Interviewer: How does a nanobody grip a largely helical surface where charged, polar and greasy side chains lie side by side? That is the problem posed by this site on 5-carboxymethyl-2-hydroxymuconate isomerase from Bacteroidota.

The target sequence: MPHLIVECSENILNKKSPDNLIKEIYNTVTAIDSFENNVMVRIIPYKHYTTLGTKDDFIYIFANILEGRTLENKKIFSKNVVTLLKNMFPDVPKISINIREFEKATFVNNSMI

The starting nanobody, numbered sequentially along its chain: QVQLQESGGGLVQAGGSLRLSCAASGSDISKAQMTWYRQAPGKQREWVATMSRDGIIFYASSVEGRFTLSRDNAKNTVYLQMNSLKPEDTAVYYCNLLKDYKKYWGQGTQVTVSS

Predicted complex (target, then binder):
Amino acid sequence: MPHLIVECSENILNKKSPDNLIKEIYNTVTAIDSFENNVMVRIIPYKHYTTLGTKDDFIYIFANILEGRTLENKKIFSKNVVTLLKNMFPDVPKISINIREFEKATFVNNSMI
Amino acid sequence: QVQLQESGGGLVQAGGSLRLSCAASGSDISKAQMTWYRQAPGKQREWVATMSRDGIIFYASSVEGRFTLSRDNAKNTVYLQMNSLKPEDTAVYYCNLLKDYKKYWGQGTQVTVSS
């Protein structure tokens, strides 16, 4: 179950609506077979930040995914998301994503108990 | 109601080319994400290529450089041009439309690449 936390400078949401940004990220991720279901996307805009010592706009995604996917699938995931965002935001100089895996054995939700 | 019809599959020798078509009705493809998947016997479905609503195109690494995804909005149709085909490309190819968080599937078209 991928959880994508989109951290960005608040001006990003003046360039594209939050709903449209969420939809495009969701659509891009769920096209890839290994990430097809149960994708969550959230946006956290920041008013106070620095981008390598400047106030330039940024987008940084923390993708938290369940362990067990291949390195190749994770690379496609990361590449496609950044490619999407680069095309949506051609003037934003810093766009990044990283993937963190969480352990299946420690994941519990309400339907499991 | 959204319907997708794939066509253009068939038998071809290795190194050959095919062009698959996916004609849509009941939805405007220019406002949807269009994806091709393929499934070989005994294997899980594999993502092949995607075109976003805004026309951004993504390819699986196994097909990049050989396959080209395009669309004709006037005909409400997407195309997958498949060049330099390999026996490993043998599969049923499925067209998919994604709009408003809902996925719609075609029936598939068989592609068989002989050595």

Designer: It has to match both shape and charge. All structures and binding effects here come from computation, with no laboratory measurement behind them.

Interviewer: The first mutant combines S52G, F58L, D100N and Y101W. What happens?

Designer: In the binder's CDR2, Ser52 grazes target Glu24, and Phe58 lies against target Thr28, Asn80, Thr83 and Leu84. In CDR3, Asp100 forms a salt bridge with target Lys23, and Tyr101 rests on target Lys23 and Tyr26. The mutant is predicted to bind far worse than the start. Trp101 keeps the tyrosine's partners, but Leu58 reaches only Asn80 and Thr83, and Gly52 and Asn100 make no lasting contact. The lost bridge may contribute, though no substitution is isolated.

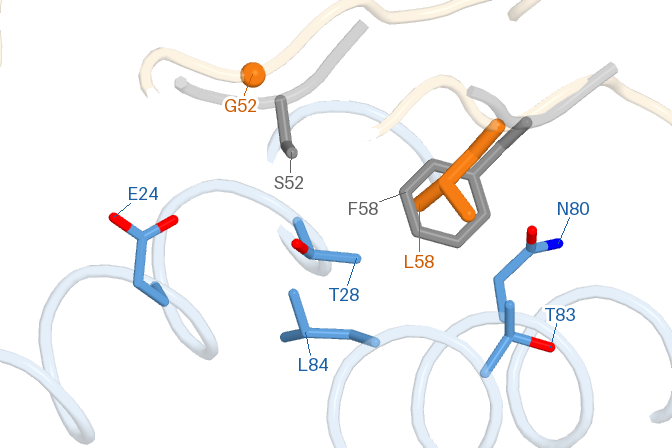
F58L and S52G near target Glu24, Thr28, Asn80, Thr83 and Leu84, with old side chains gray, new ones orange and target residues blue. Here and below, any dashes link polar atoms that lie close in one sampled model; the text counts only contacts that most of the models share.

Interviewer: What about K103T?

Designer: Binder Lys103, in CDR3, hydrogen-bonds to the backbone of target Thr30. The substitution is expected to reduce affinity. Threonine finds no stable partner, probably because it is too short.

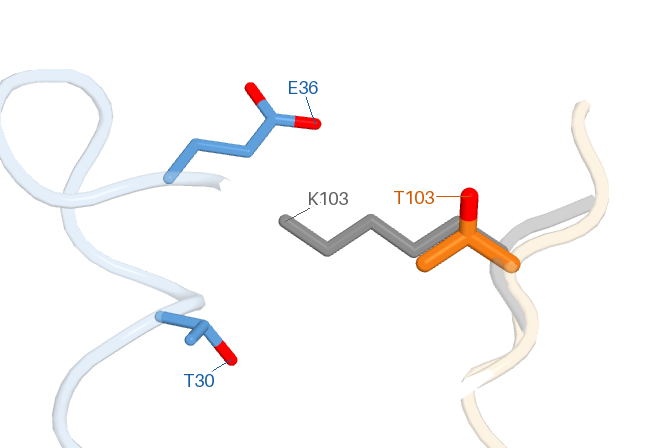
K103T near target Thr30 and Glu36.

Interviewer: And K31E?

Designer: Binder Lys31, in CDR1, has no lasting contact with the target. The mutant outperforms the start in silico and becomes the running best. Glu31 has no partner either, so the contacts don't explain the gain.

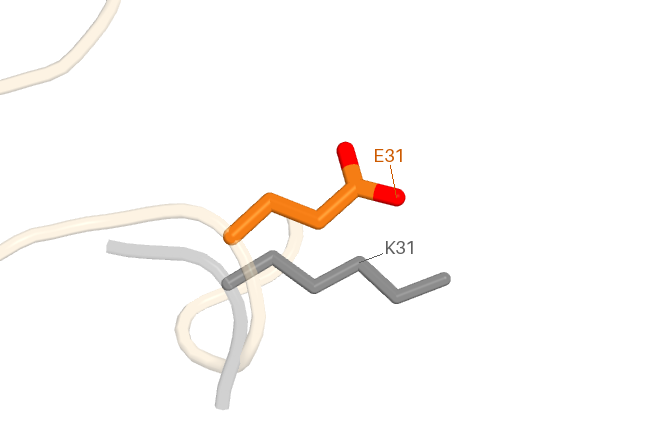
K31E, with no target residue close enough to draw.

Interviewer: What does I56V do on that background?

Designer: Binder Ile56, in CDR2, leans on target Leu84 and Asn87. Shortening it is predicted to be neutral, and it is not kept. Valine retains only Asn87, and binder Lys103 loses a salt bridge to target Glu36, apparently at little cost.

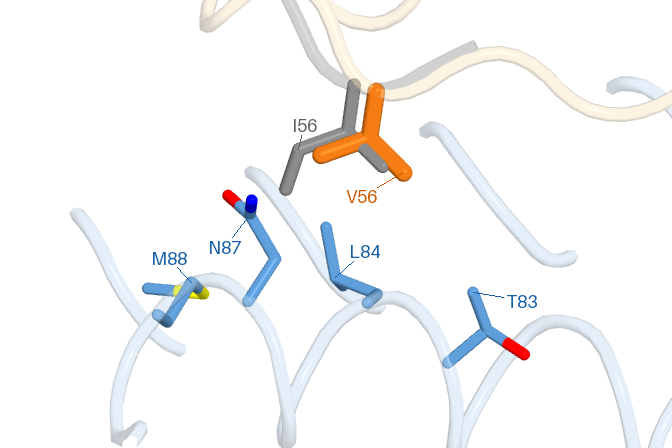
I56V near target Thr83, Leu84, Asn87 and Met88.

Interviewer: Suppose I56V comes with T50S, D100N and Y101R?

Designer: Beyond Ile56's contacts, binder Thr50 brushes target Ala31, Asp100 pairs with target Lys23, and Tyr101 meets target Tyr26. The set is predicted to be severely deleterious. The nanobody cannot be placed reliably on the target, so there are no new contacts to interpret.

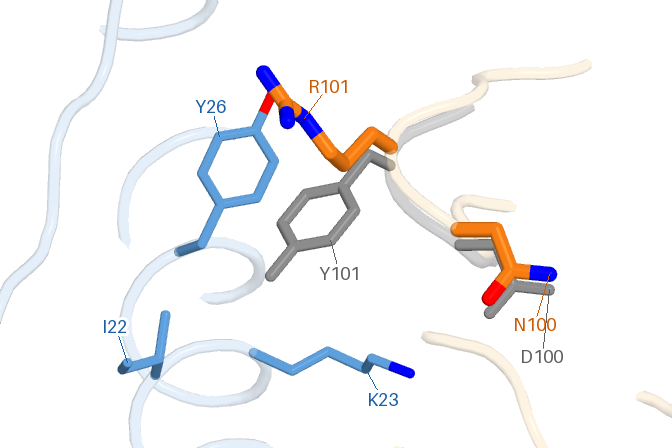
Y101R and D100N, laid onto the earlier design's pose, near target Ile22, Lys23 and Tyr26.

Interviewer: How does Y101M fare alone?

Designer: It removes the binder ring that sits against target Tyr26, and it is expected to reduce affinity sharply. Methionine still touches Tyr26, but binder Asp100 loses its bridge to target Lys23. The rigid tyrosine may help hold its neighbour in position.

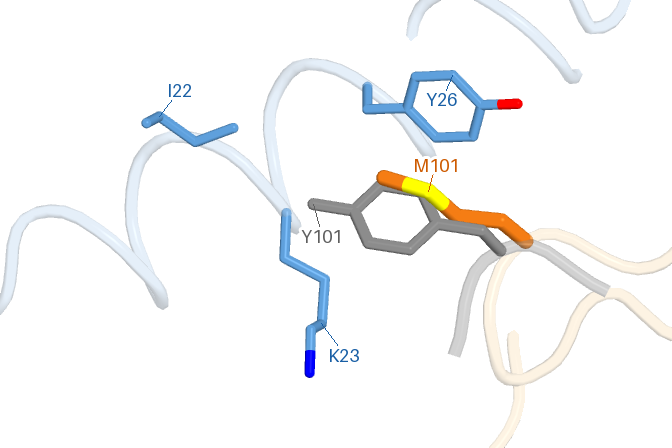
Y101M near target Ile22, Lys23 and Tyr26.

Interviewer: What of T35Y, T50W, R53L and F58Q?

Designer: Binder Thr35 and Thr50 both skim target Ala31. Arg53 hydrogen-bonds to target Asn20 and pairs with Glu24, while Phe58 covers the target patch around Thr83. This mutant underperforms badly in silico. No trustworthy arrangement emerges; crowding by the large rings near Ala31 is one possible cause.

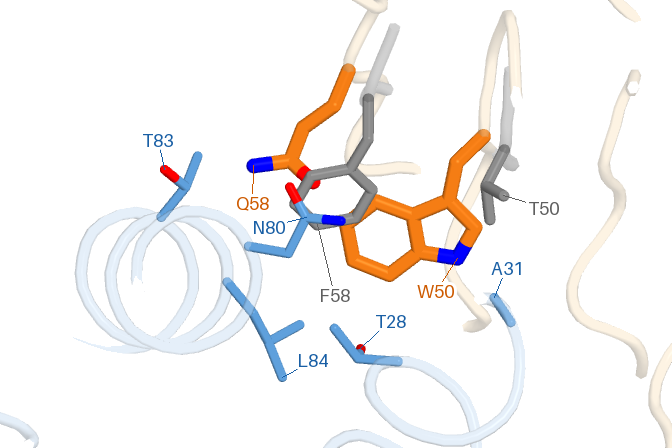
F58Q and T50W near target Thr28, Ala31, Asn80, Thr83 and Leu84.

Interviewer: And Q33R?

Designer: Binder Gln33, in CDR1, lies against target Asn27 and hydrogen-bonds to its backbone. Arginine is predicted to be very harmful. It contacts target Ala31 instead, the nanobody shifts, and binder Arg45 and Lys103 lose their bridges to target Glu36. The longer, charged side chain probably cannot fit where glutamine does.

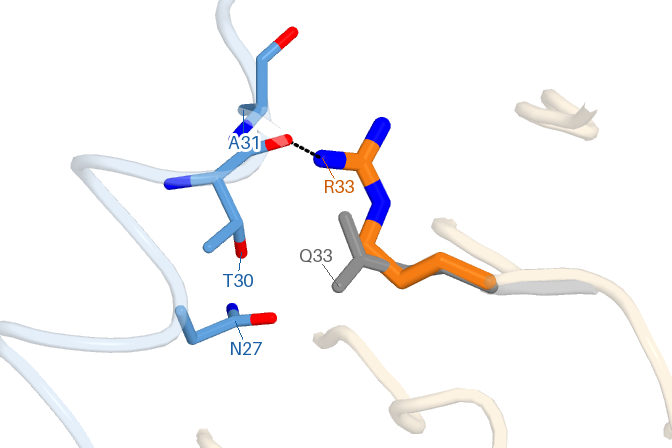
Q33R, with the old binder laid onto the new pose, near target Asn27, Thr30 and Ala31.

Interviewer: What comes of D54E, I56V, I57L and F58L, all in CDR2?

Designer: Binder Asp54 sits near the like-charged target Glu24, and Ile57 has no stable partner. Ile56 touches target Leu84 and Asn87, and Phe58 spans target Thr28, Asn80, Thr83 and Leu84. The combination is expected to enhance affinity, and all four carry forward. Glu54, though still near Glu24, bridges to target Lys16 and hydrogen-bonds to Asn20. Val56 keeps its partners, Leu57 grazes Thr83, and Leu58 gives up Thr28 and Leu84. Binder Glu64 also gains a bridge to target Lys79. The extra reach of Glu54 plausibly helps, but the credit cannot be divided.

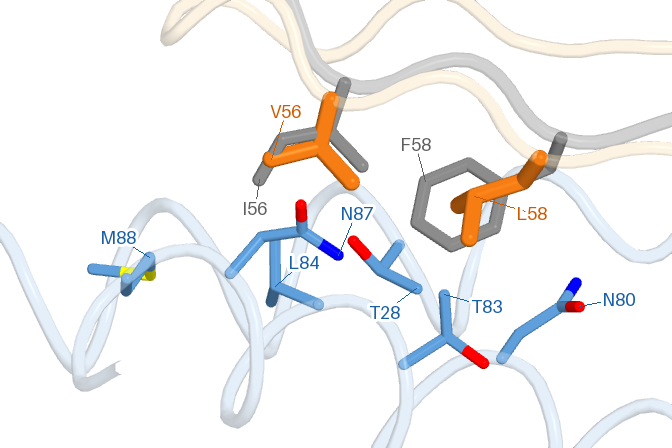
F58L and I56V near target Thr28, Asn80, Thr83, Leu84, Asn87 and Met88.

Interviewer: How about S52T?

Designer: Binder Ser52 lightly touches target Glu24 and Leu84. Threonine is predicted to be harmless, and the running best stays unchanged. It settles against Leu84, presumably through its added methyl group, without evident benefit.

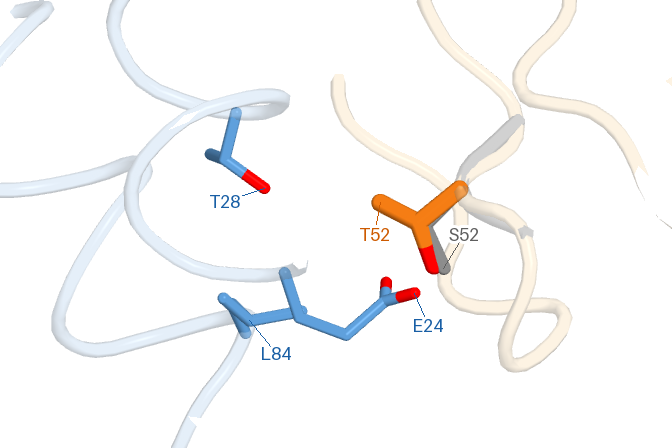
S52T near target Glu24, Thr28 and Leu84.

Interviewer: And L57N, L58F, D100T and Y101F?

Designer: Binder Leu57 and Leu58 lie by target Thr83, with Leu58 also on Asn80. Asp100 and Tyr101 hold target Lys23 and Tyr26, respectively. The mutant is predicted to bind much worse. Phe58 recovers its broader patch and Phe101 keeps Tyr26, but Asn57 and Thr100 lack partners, and binder Glu54 lets go of target Lys16 and Asn20. Added packing seemingly cannot offset the lost polar interactions.

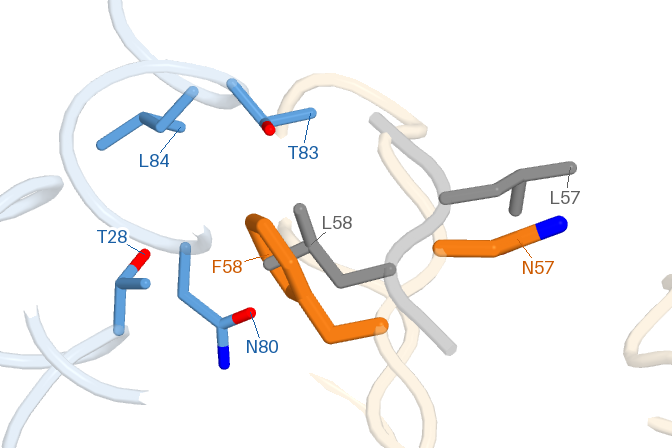
L58F and L57N near target Thr28, Asn80, Thr83 and Leu84.

Interviewer: What happens with T50S, R53Q, L58N and Y101Q?

Designer: Binder Thr50 grazes target Ala31, Arg53 engages target Asn20 and Glu24, Leu58 meets target Asn80 and Thr83, and Tyr101 rests on target Tyr26. Together the substitutions are predicted to be strongly deleterious. Gln53 hydrogen-bonds to target Lys23 and Asn58 to the Asn80 backbone, but Ser50 and Gln101 lose touch. Binder Asp100 again loses its bridge, consistent with a supporting role for Tyr101.

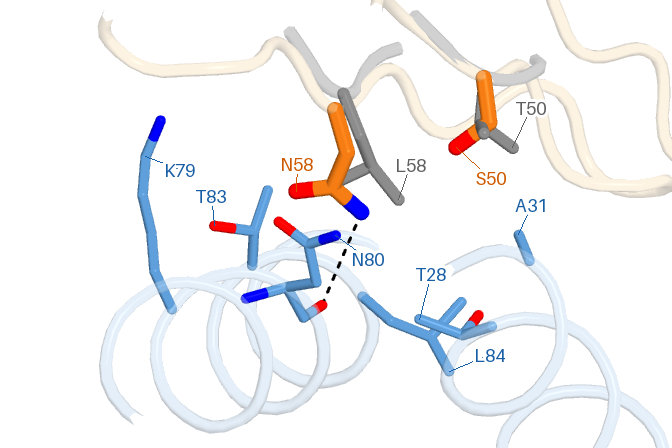
L58N and T50S near target Thr28, Ala31, Lys79, Asn80, Thr83 and Leu84.

Interviewer: What about I29V?

Designer: Binder Ile29, in CDR1, makes no persistent target contact. The substitution is predicted to be neutral and is left behind. Valine makes none either, which probably explains the indifference.

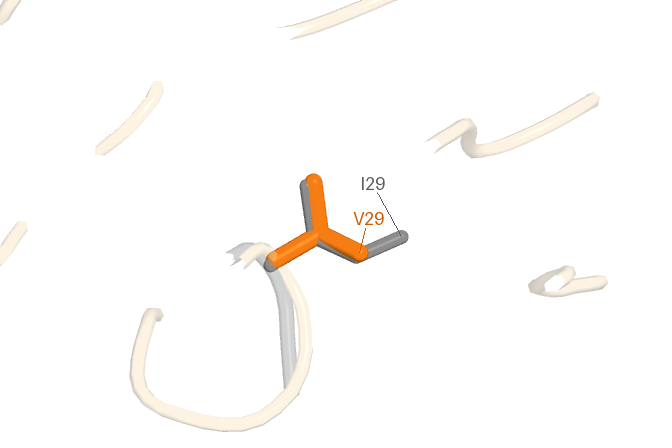
I29V, with no target residue near enough to show.

Interviewer: How do S52T, R53S, V56T and L98V fare?

Designer: Binder Ser52 skims target Glu24 and Leu84. Arg53 holds target Asn20 and Glu24, but lies near the target's positive Lys23. Val56 touches target Leu84 and Asn87, and Leu98, in CDR3, touches target Asn27. The set is predicted to be beneficial and becomes the running best. Thr52 rests on Leu84, Ser53 hydrogen-bonds to Glu24, and Thr56 adds contact with target Thr83 and a hydrogen bond to Asn87. Val98 only brushes Asn27, while binder Tyr101 regains Lys23. Less charge repulsion and new hydrogen bonds may both contribute.

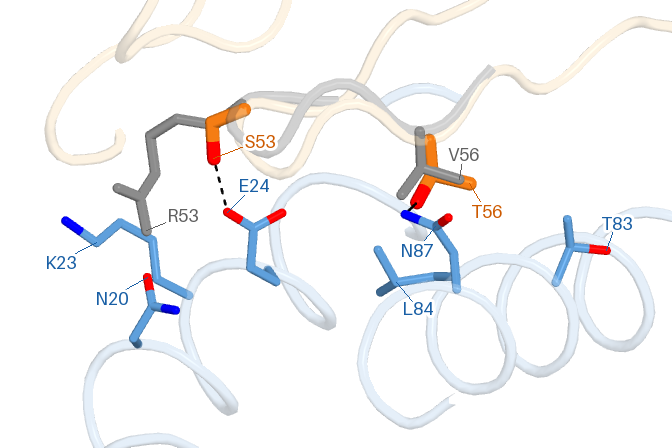
V56T and R53S near target Asn20, Lys23, Glu24, Thr83, Leu84 and Asn87.

Interviewer: And T50V, Y59T, Y101D and K103R?

Designer: Binder Thr50 and Tyr59 graze target Ala31 and Ile76, respectively. Tyr101 covers target Lys23 and Tyr26, and Lys103 engages target Thr30 and Glu36. The mutant underperforms in silico. Val50 sits against Ala31 and Arg103 hydrogen-bonds to Thr30, but Thr59 loses contact and Asp101 scarcely reaches Lys23. Losing the ring, position 103's bridge to Glu36 and binder Arg45's bridge to target Asp33 could each matter.

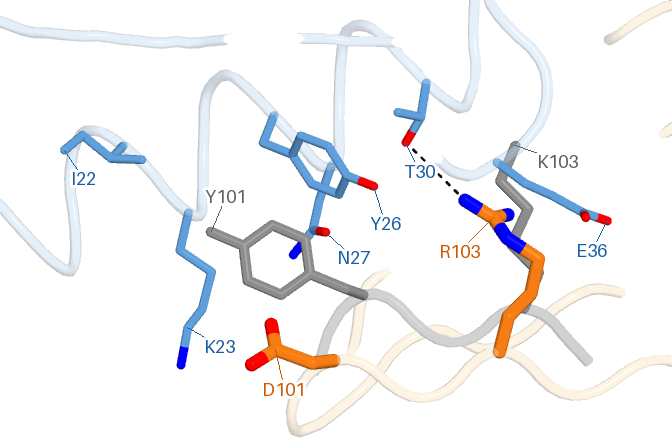
Y101D and K103R near target Lys23, Tyr26, Thr30 and Glu36.

Interviewer: What about T50H, T52I, S53Q and Y101F?

Designer: Binder Thr50, Thr52 and Ser53 meet target Ala31, Leu84 and Glu24, respectively, and Tyr101 lies on target Lys23 and Tyr26. A large reduction in affinity is expected. His50 adds a hydrogen bond to target Asn80, Ile52 reaches target Thr83, and Gln53 and Phe101 keep the old partners. However, the nanobody shifts: its Gln33 loses the backbone of target Asn27, and its Tyr37 and Arg45 lose interactions with target Asp33. Extra bulk in CDR2 may displace these anchors.

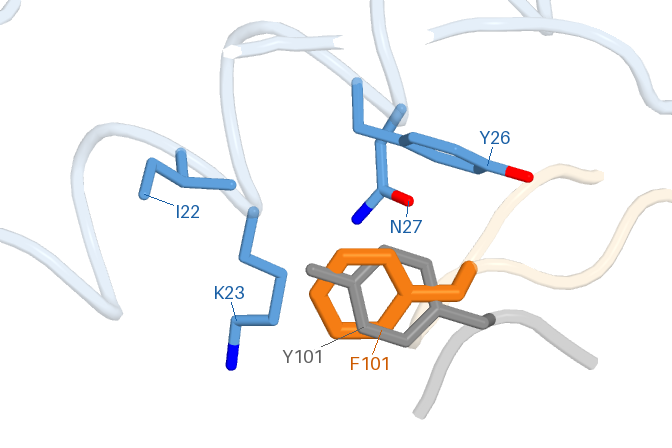
Y101F near target Ile22, Lys23, Tyr26 and Asn27.

Interviewer: Which design leads overall?

Designer: The one carrying K31E, S52T, R53S, D54E, I56T, I57L, F58L and L98V, which is predicted to bind far better than the start.

Its sequence: QVQLQESGGGLVQAGGSLRLSCAASGSDISEAQMTWYRQAPGKQREWVATMTSEGTLLYASSVEGRFTLSRDNAKNTVYLQMNSLKPEDTAVYYCNLVKDYKKYWGQGTQVTVSS

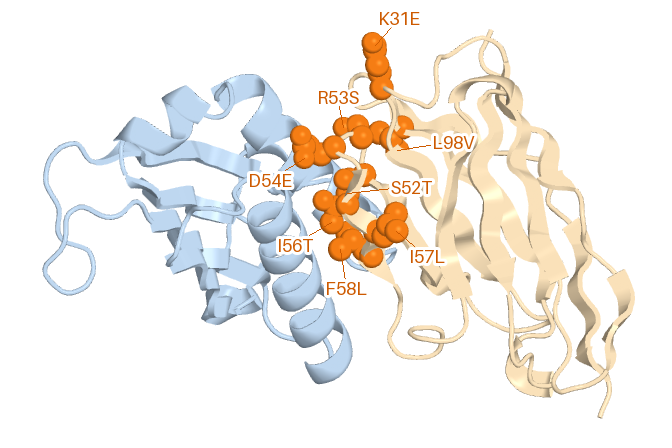
The whole final complex, with the target pale blue, the binder pale orange and side chains that differ from the start as orange spheres.

Interviewer: So what does this target want from a binder?

Designer: The predictions favor keeping binder Gln33 against target Asn27, Tyr101 against target Lys23 and Tyr26, and the long, positive Lys103 by target Thr30 and Glu36. Single substitutions support each. They also favor an acidic Asp100 facing target Lys23, although it never changes alone.

In CDR2, they favor small hydroxyl-bearing residues at 52, 53 and 56 along target Glu24, Leu84 and Asn87, a glutamate at 54 reaching target Lys16, and leucine at 58 over target Asn80 and Thr83. That evidence comes from combinations.

The binder's framework, never varied, also carries the modelled interface. Its aromatic Tyr37 and Trp47 cover the region around target Ala31, Arg45 pairs with target Asp33 and Glu36, and Glu64 pairs with target Lys79.

The predictions disfavor arginine at binder position 33, threonine at 103, replacing Tyr101 and, more tentatively, bulk at 50. New local contacts appear to be a poor trade when they unseat the rest of the interface.